A binder for this site on acyl-CoA-binding protein had to cover two unlike surfaces: a loop bearing tryptophan and valine among polar residues, and a helical patch of leucines and tyrosine bordered by lysines. The chemical problem was to bury the nonpolar groups while accommodating the charges beside them.

Target sequence: MTTFEEAAQKVKEFTKKPSNDELLSLYGLYKQGTDGDCNISEPWAVQVEAKAKYNAWNALKGTSKEDAKAKYVALYEQLATKYA

Starting minibinder, 92 residues: SITLEDIKAYMKDPSKFEGVVRIVRDISPVMYRRLMRIVRELERVNREVREGSPEAFFDSDAERARLSRRMEGFARDLYNNPEFLREFRRLQ

The predicted pose of the binder on its target:
Amino acid sequence: MTTFEEAAQKVKEFTKKPSNDELLSLYGLYKQGTDGDCNISEPWAVQVEAKAKYNAWNALKGTSKEDAKAKYVALYEQLATKYA
Amino acid sequence: SITLEDIKAYMKDPSKFEGVVRIVRDISPVMYRRLMRIVRELERVNREVREGSPEAFFDSDAERARLSRRMEGFARDLYNNPEFLREFRRLQ
């Protein structure tokens, strides 16, 4: 059984790189689970990667921290079968 | 009247940011070089995240936050520049 904290560390150690969409999904759930609803302003136009991260996090507004962590672990477990 | 937030809104919108860059280039070579240095550093971070490991994807936030604060400072300097404000009004 994998905790949220263990899953977050293991994602960084994947031997194959997930798709950008998969990484963004993990990022959004991680931020929602740790910080709650998105509370930062939209990034600058030139910060293309930061805007994608912001959008992924902001889209989860309303999801409880507990639910976001559970979804993160579930997504990690799914992705680990392909990328670990 | 023009506010700091009006300027920042243009700098956050990819379709409008080019207009800000053009004004800066026309009014001040020094400010233009400063702006383009920040832009190049942010694009480097974007490239490193896009081309890097999963670890790089998740660990880039601190450097990006630092560069974002430099852009915020630049936007404030534009707000305090009368020549910029005159030209920016023409974009409105």

All structures and outcomes here came from computational prediction, and none was measured in a laboratory. At the start, binder Lys8, Met11, Lys12, Met71 and Glu72 surrounded Trp44 in the target loop, while binder Phe57 and Phe58 lay against the helical patch around target Leu23 and Tyr27. Each variant was made from, and compared with, the template, meaning the best design up to that point.

The replacement p.Glu55Ser, in binder helix 4, left predicted binding about the same. Glutamate had rested against target Lys12, which the shorter serine hardly reached, and binder Asn46 gained a contact with target Glu49. The glutamate apparently contributed little, despite its positively charged neighbor.

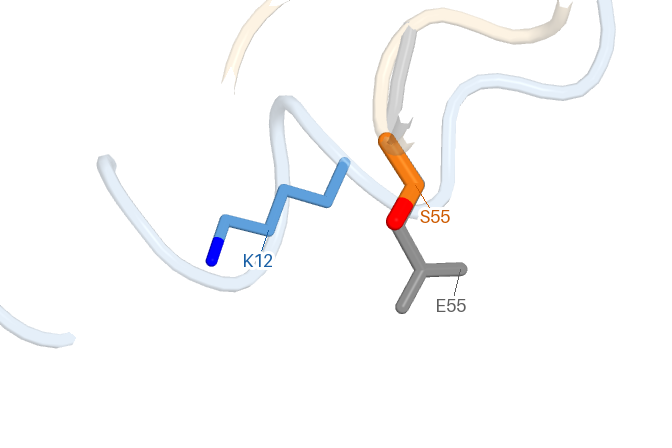
Close-up of p.Glu55Ser with target Lys12, showing the old side chain in gray, the new one in orange and the target in blue. Throughout, dashed lines are the polar contacts of just the one model drawn; the discussion ignores those that don't recur across predictions.

With p.Pro14Val, in the loop after binder helix 1, predicted affinity was essentially unchanged. Both residues lay against target Ala45, and binder Asn46 again met target Glu49. A small nonpolar side chain seemed to serve as well as the proline ring.

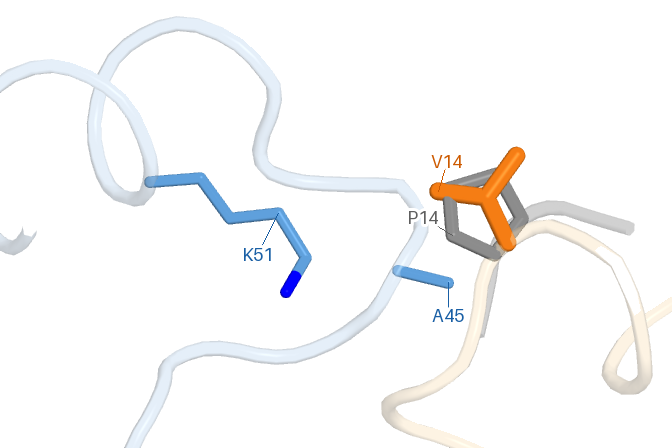
The p.Pro14Val replacement beside target Ala45 and Lys51.

In helix 4, p.Ser68Ala made no appreciable difference to the modelled interaction. Alanine gave up the serine side chain's hydrogen bond to target Trp44 but kept the one made through the backbone. This suggested that the hydroxyl was dispensable in this template.

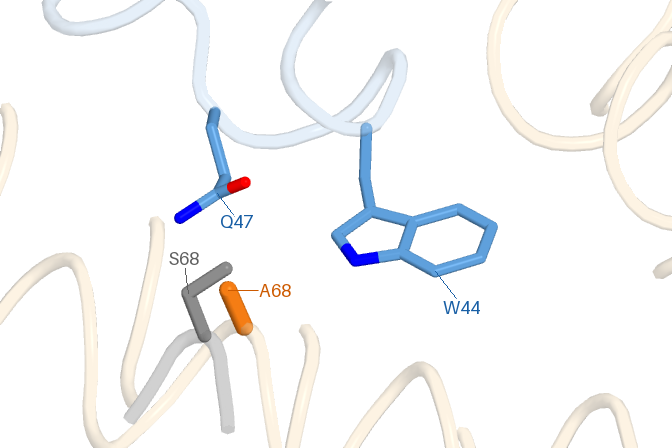
Target Trp44 and Gln47 around p.Ser68Ala.

The helix 2 variant p.Phe17Tyr had about the same predicted affinity as the template. Either ring covered target Ala45 and Val46, and the added hydroxyl found no hydrogen-bonding partner on the target. Phenylalanine stayed in place.

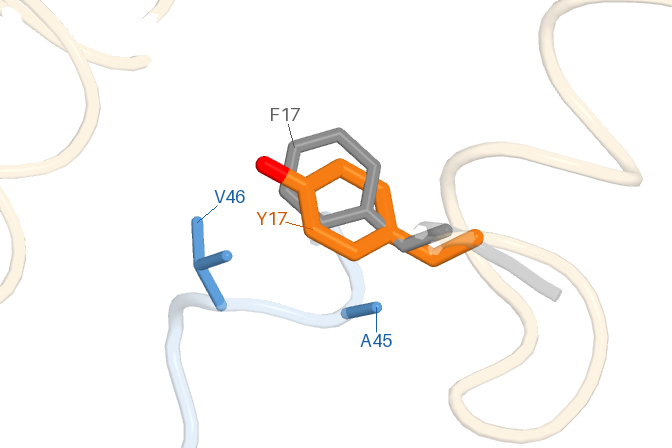
A view of p.Phe17Tyr with target Ala45 and Val46.

When p.Glu55Trp was introduced in helix 4, predicted affinity fell. The indole reached beyond target Lys12 to Val11, Leu23 and Leu26, and binder Phe58 picked up target Tyr30. Along binder helix 3, however, Asn46 lost its hydrogen bond to the backbone of target Val46, Val49 parted from target Glu49, and Arg50 lost its backbone hydrogen bond to target Lys17. Making room for the large ring probably shifted the binder, costing more than the extra nonpolar contact returned.

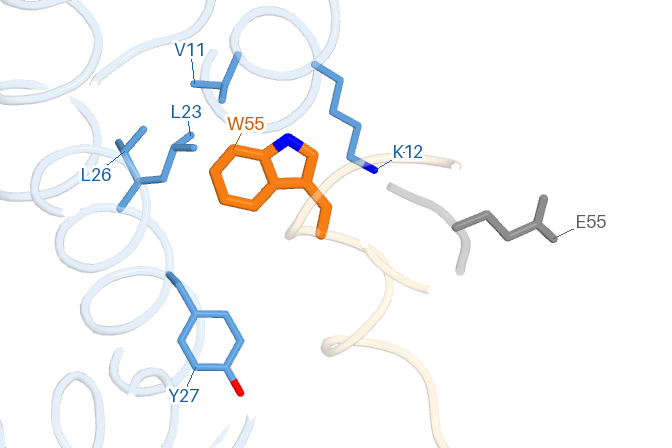
The p.Glu55Trp replacement among target Val11, Lys12, Leu23, Leu26 and Tyr27, with the old binder superimposed on the new pose.

In helix 1, p.Met11Trp made the modelled interaction weaker. Like methionine, tryptophan touched target Trp44 and formed a backbone-to-backbone hydrogen bond with target Ala45. Neighboring binder Lys12, though, lost its contact with Trp44 and its hydrogen bonds to target Glu42 and Lys51. New contacts from binder Asp61 to target Tyr27 and binder Arg64 to target Glu49 did not compensate. The rigid ring may have crowded a space that flexible methionine could fit.

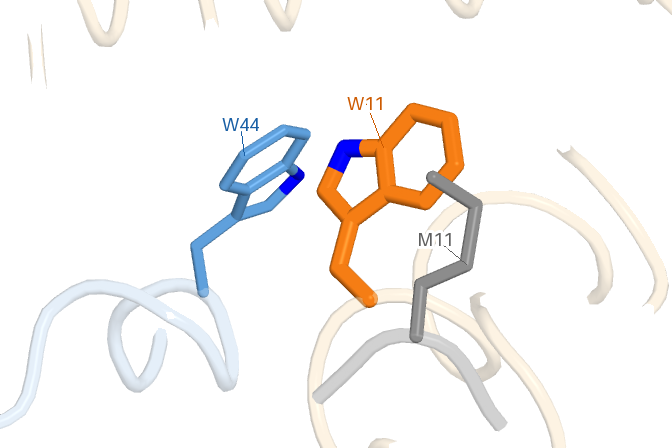
Close-up of p.Met11Trp next to target Trp44.

The replacement p.Glu55Lys, in helix 4, made predicted binding stronger. Lysine lay against target Lys12 much as glutamate had, while binder Asp61 settled against target Tyr27. Lysines can touch through their methylene groups with their charged tips apart, but these contacts did not clearly explain the gain. Removing the negative charge seemed insufficient, since serine had done that to no effect. This variant became the template.

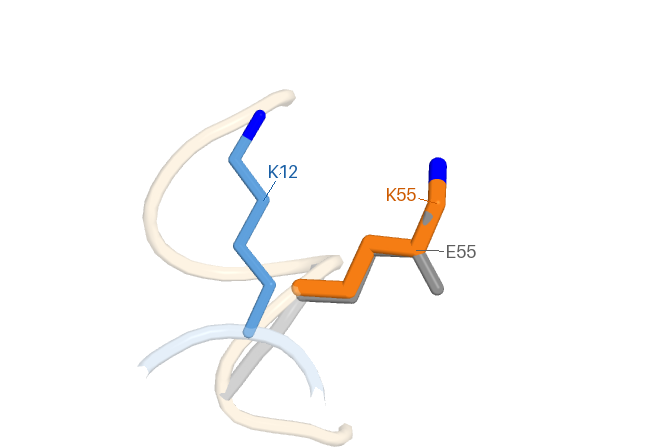
Target Lys12 alongside p.Glu55Lys.

After p.Arg22Glu in helix 2, predicted affinity held roughly steady. Neither side chain made a lasting contact with the target, although binder Asn46 gained one with target Glu49. The charge reversal was probably too far from the interface to matter, and it was not retained.

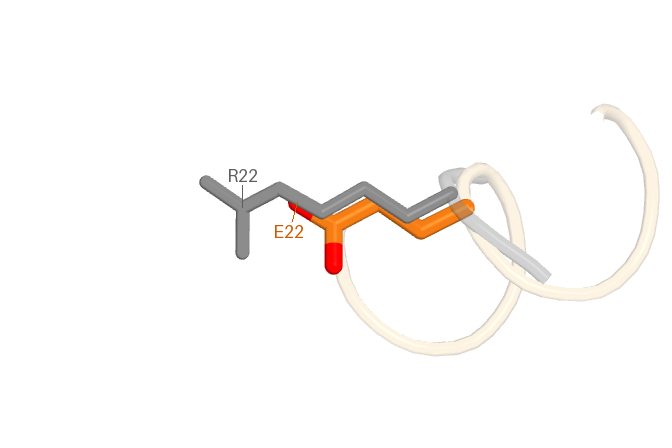
The p.Arg22Glu replacement, with no target residue near enough to be drawn.

With p.Ala75Leu in helix 4, predicted binding was greatly reduced. Alanine had only grazed target Trp44, whereas leucine pressed against it. Meanwhile, binder Met11 lost its backbone hydrogen bond to target Ala45, binder Lys12 lost its own to target Lys51, and binder Phe17 separated from Ala45. The larger side chain likely pushed the target loop out of its seat, so that a closer local contact came at the expense of the surrounding network.

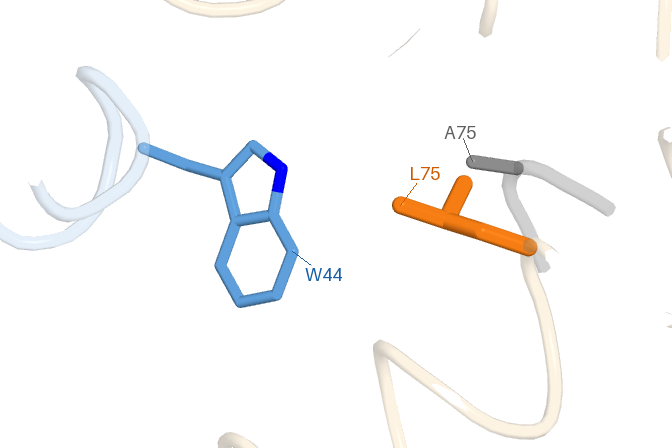
A view of p.Ala75Leu and target Trp44.

The helix 1 variant p.Lys12His showed a steep fall in predicted affinity. Lysine had stretched along target Glu42 and Trp44, hydrogen bonding to the Glu42 backbone and, through its own backbone, to target Lys51. Histidine kept those bonds and added one to the backbone of target Pro43, but no longer lay along Glu42. Being shorter and mostly uncharged, it plausibly complemented that acidic residue less well.

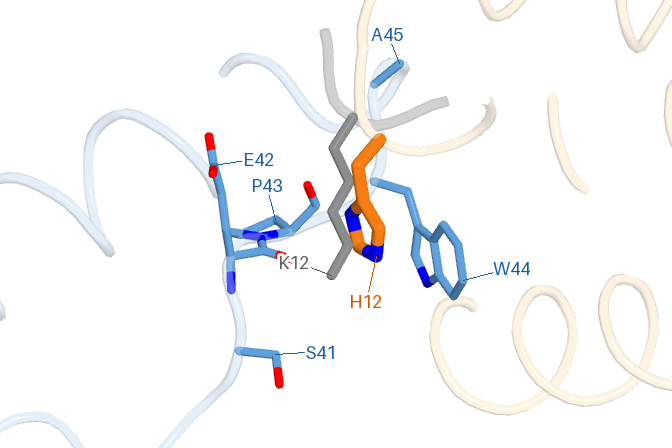
The p.Lys12His replacement beside target Ser41, Glu42, Pro43, Trp44 and Ala45.

Near the start of helix 4, p.Pro54Tyr made the modelled interaction much weaker. Proline had sat against target Lys17, but the tyrosine variant could not be placed reliably on the target, so its contacts could not be interpreted. Proline is compact and suits the first turn of a helix, and losing either property might have been responsible.

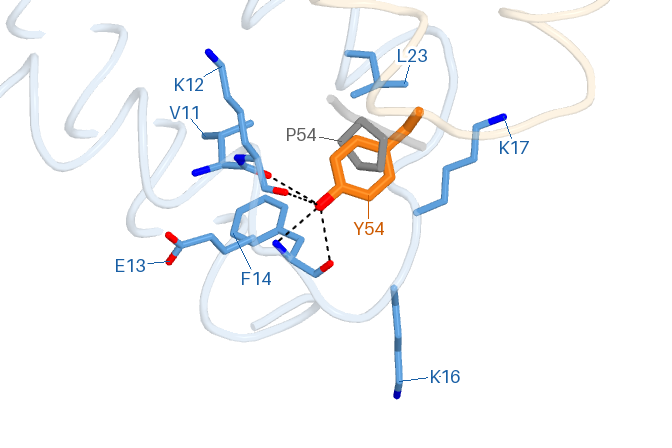
Close-up of p.Pro54Tyr with target residues including Val11, Lys12, Phe14, Lys17 and Leu23.

For p.Glu72Asp, further along helix 4, predicted binding was effectively unchanged. Aspartate kept the negative charge and, though shorter by a methylene group, still reached target Trp44 as glutamate had. The template kept glutamate.

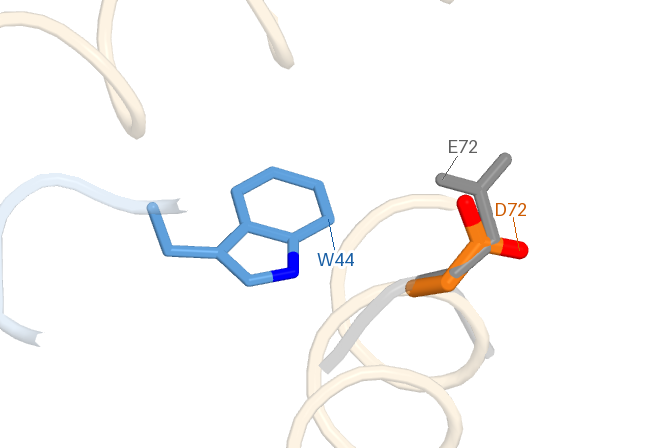
Target Trp44 next to p.Glu72Asp.

When p.Leu42Gln was introduced in helix 3, predicted affinity rose. Glutamine preserved leucine's contacts with target Val46 and Gln47 and added a hydrogen bond to Gln47. The backbone of binder Arg64 also bonded to Gln47, binder Ser68 moved its side-chain bond there from target Trp44, and binder Asn46 came against target Glu49. An amide of roughly leucine's size probably filled the same space while giving the target's glutamine a polar partner. The replacement joined Lys55 in the template.

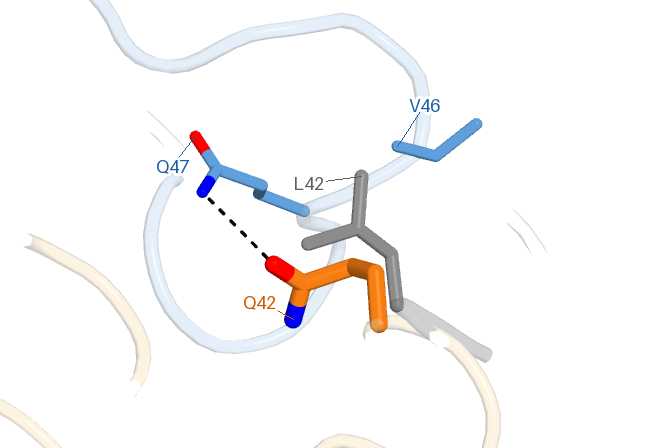
A view of p.Leu42Gln with target Val46 and Gln47.

The replacement p.Lys12Glu, in helix 1, left predicted binding far weaker. Glutamate touched target Trp44 and Val46 but lost lysine's interactions with target Glu42 and Lys51. Binder Met11 and Phe17 let go of target Ala45, and binder Val39 of target Val46. Elsewhere, binder Val49 gained a backbone hydrogen bond to target Lys17, and binder Arg64 formed a salt bridge with target Glu49 while approaching the like charge of target Lys53. Repulsion from Glu42 may have unsettled the fit, which agreed with histidine in suggesting a need for a long, positive side chain.

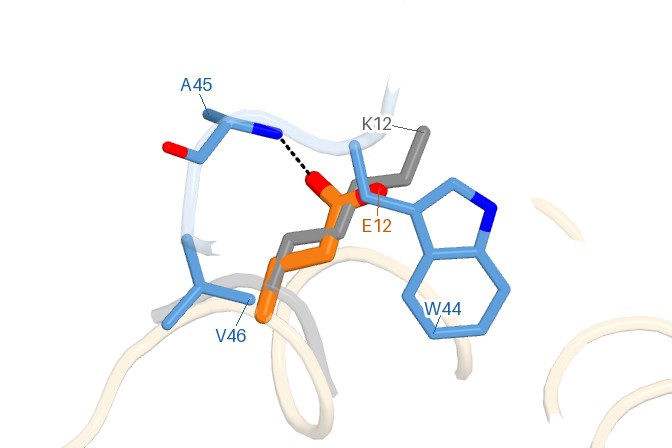
The p.Lys12Glu replacement near target Trp44, Ala45 and Val46, with the old binder overlaid on the new pose.

Tried on the template that now carried Gln42, p.Glu72Asp left the modelled interaction about as strong as before. This time aspartate only brushed target Trp44, implying that glutamate's closer contact counted for little. The replacement was not carried forward.

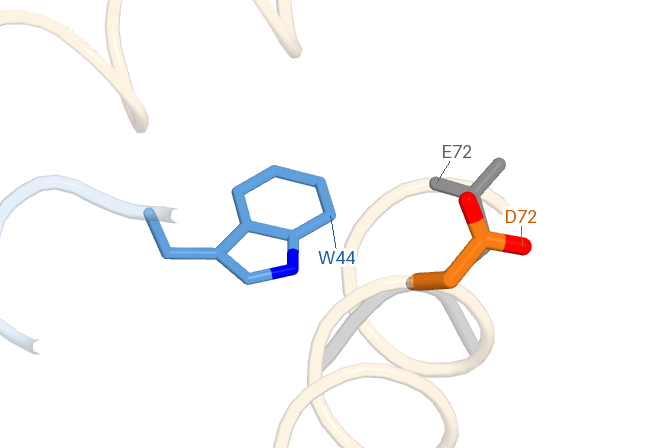
Close-up of p.Glu72Asp and target Trp44.

With p.Glu51Lys, at the end of helix 3, predicted binding was reduced. Both side chains made only marginal contact with target Lys17, and binder Val49 gained a backbone hydrogen bond to it, so the contacts did not account for the decline. One possibility was that a longer-range attraction to Lys17 had turned into repulsion.

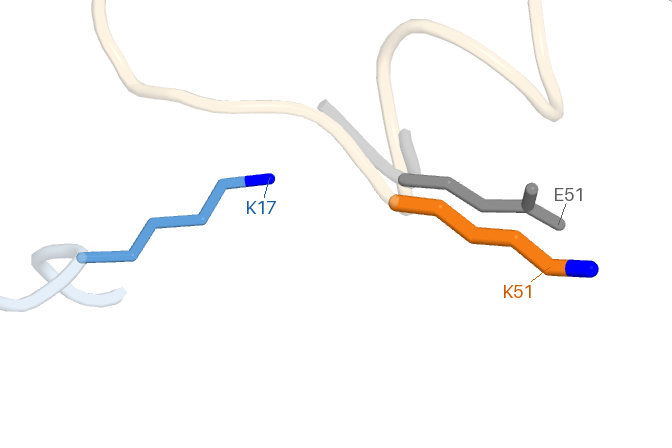
Target Lys17 beside p.Glu51Lys.

In helix 4, p.Arg64Asp made the modelled interaction stronger. Aspartate kept arginine's backbone hydrogen bond to target Gln47 and its contact with target Ala50, while the side-chain bond of binder Ser68 returned from Gln47 to target Trp44. That exchange offered no clear explanation. A short acidic residue may have better suited the positive charge of target Lys53, although no salt bridge appeared between them. The replacement was kept.

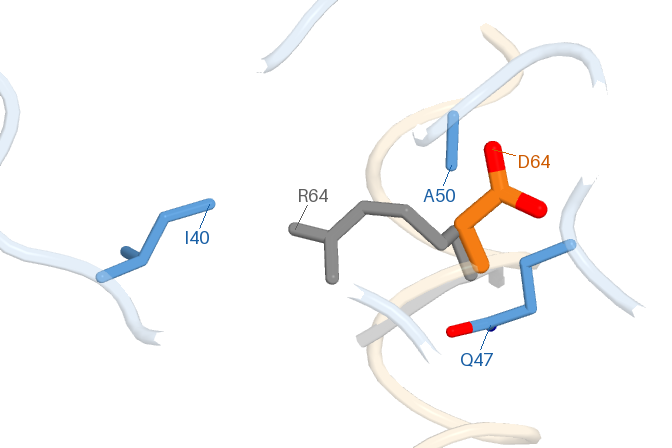
The p.Arg64Asp replacement with target Ile40, Gln47 and Ala50.

The best design overall combined p.Leu42Gln, p.Glu55Lys and p.Arg64Asp. Its predicted binding was far stronger than that of the starting design, and its interface was modelled with confidence.

Final sequence: SITLEDIKAYMKDPSKFEGVVRIVRDISPVMYRRLMRIVREQERVNREVREGSPKAFFDSDAEDARLSRRMEGFARDLYNNPEFLREFRRLQ

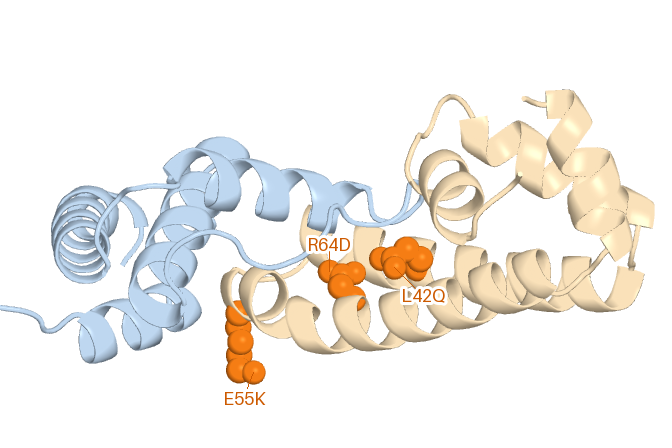
The whole final complex, with the target in pale blue, the binder in pale orange and the side chains that differ from the start as orange spheres.

Taken together, the predictions favored a binder that enclosed the target's Trp44 loop without crowding it. On the binder, that meant flexible Met11, long and positive Lys12, small Ala75, an aromatic ring at position 17, and an amide at position 42 facing target Gln47. Aspartate was preferred to arginine at binder position 64, while positions 14, 68 and 72 tolerated the modest changes tried.

On the helical patch, the best model retained binder Phe57 and Phe58 against the target's leucines and Tyr27, with salt bridges from binder Asp59 and Asp61 to target Lys12 and Lys53, respectively, although none of these positions was varied. Nearby, the predictions favored acidic Glu51, compact Pro54 and slender Lys55 on the binder. They argued against extra bulk at binder positions 11, 54 and 75, a large ring at 55, loss of the lysine at 12, and a positive charge at 51.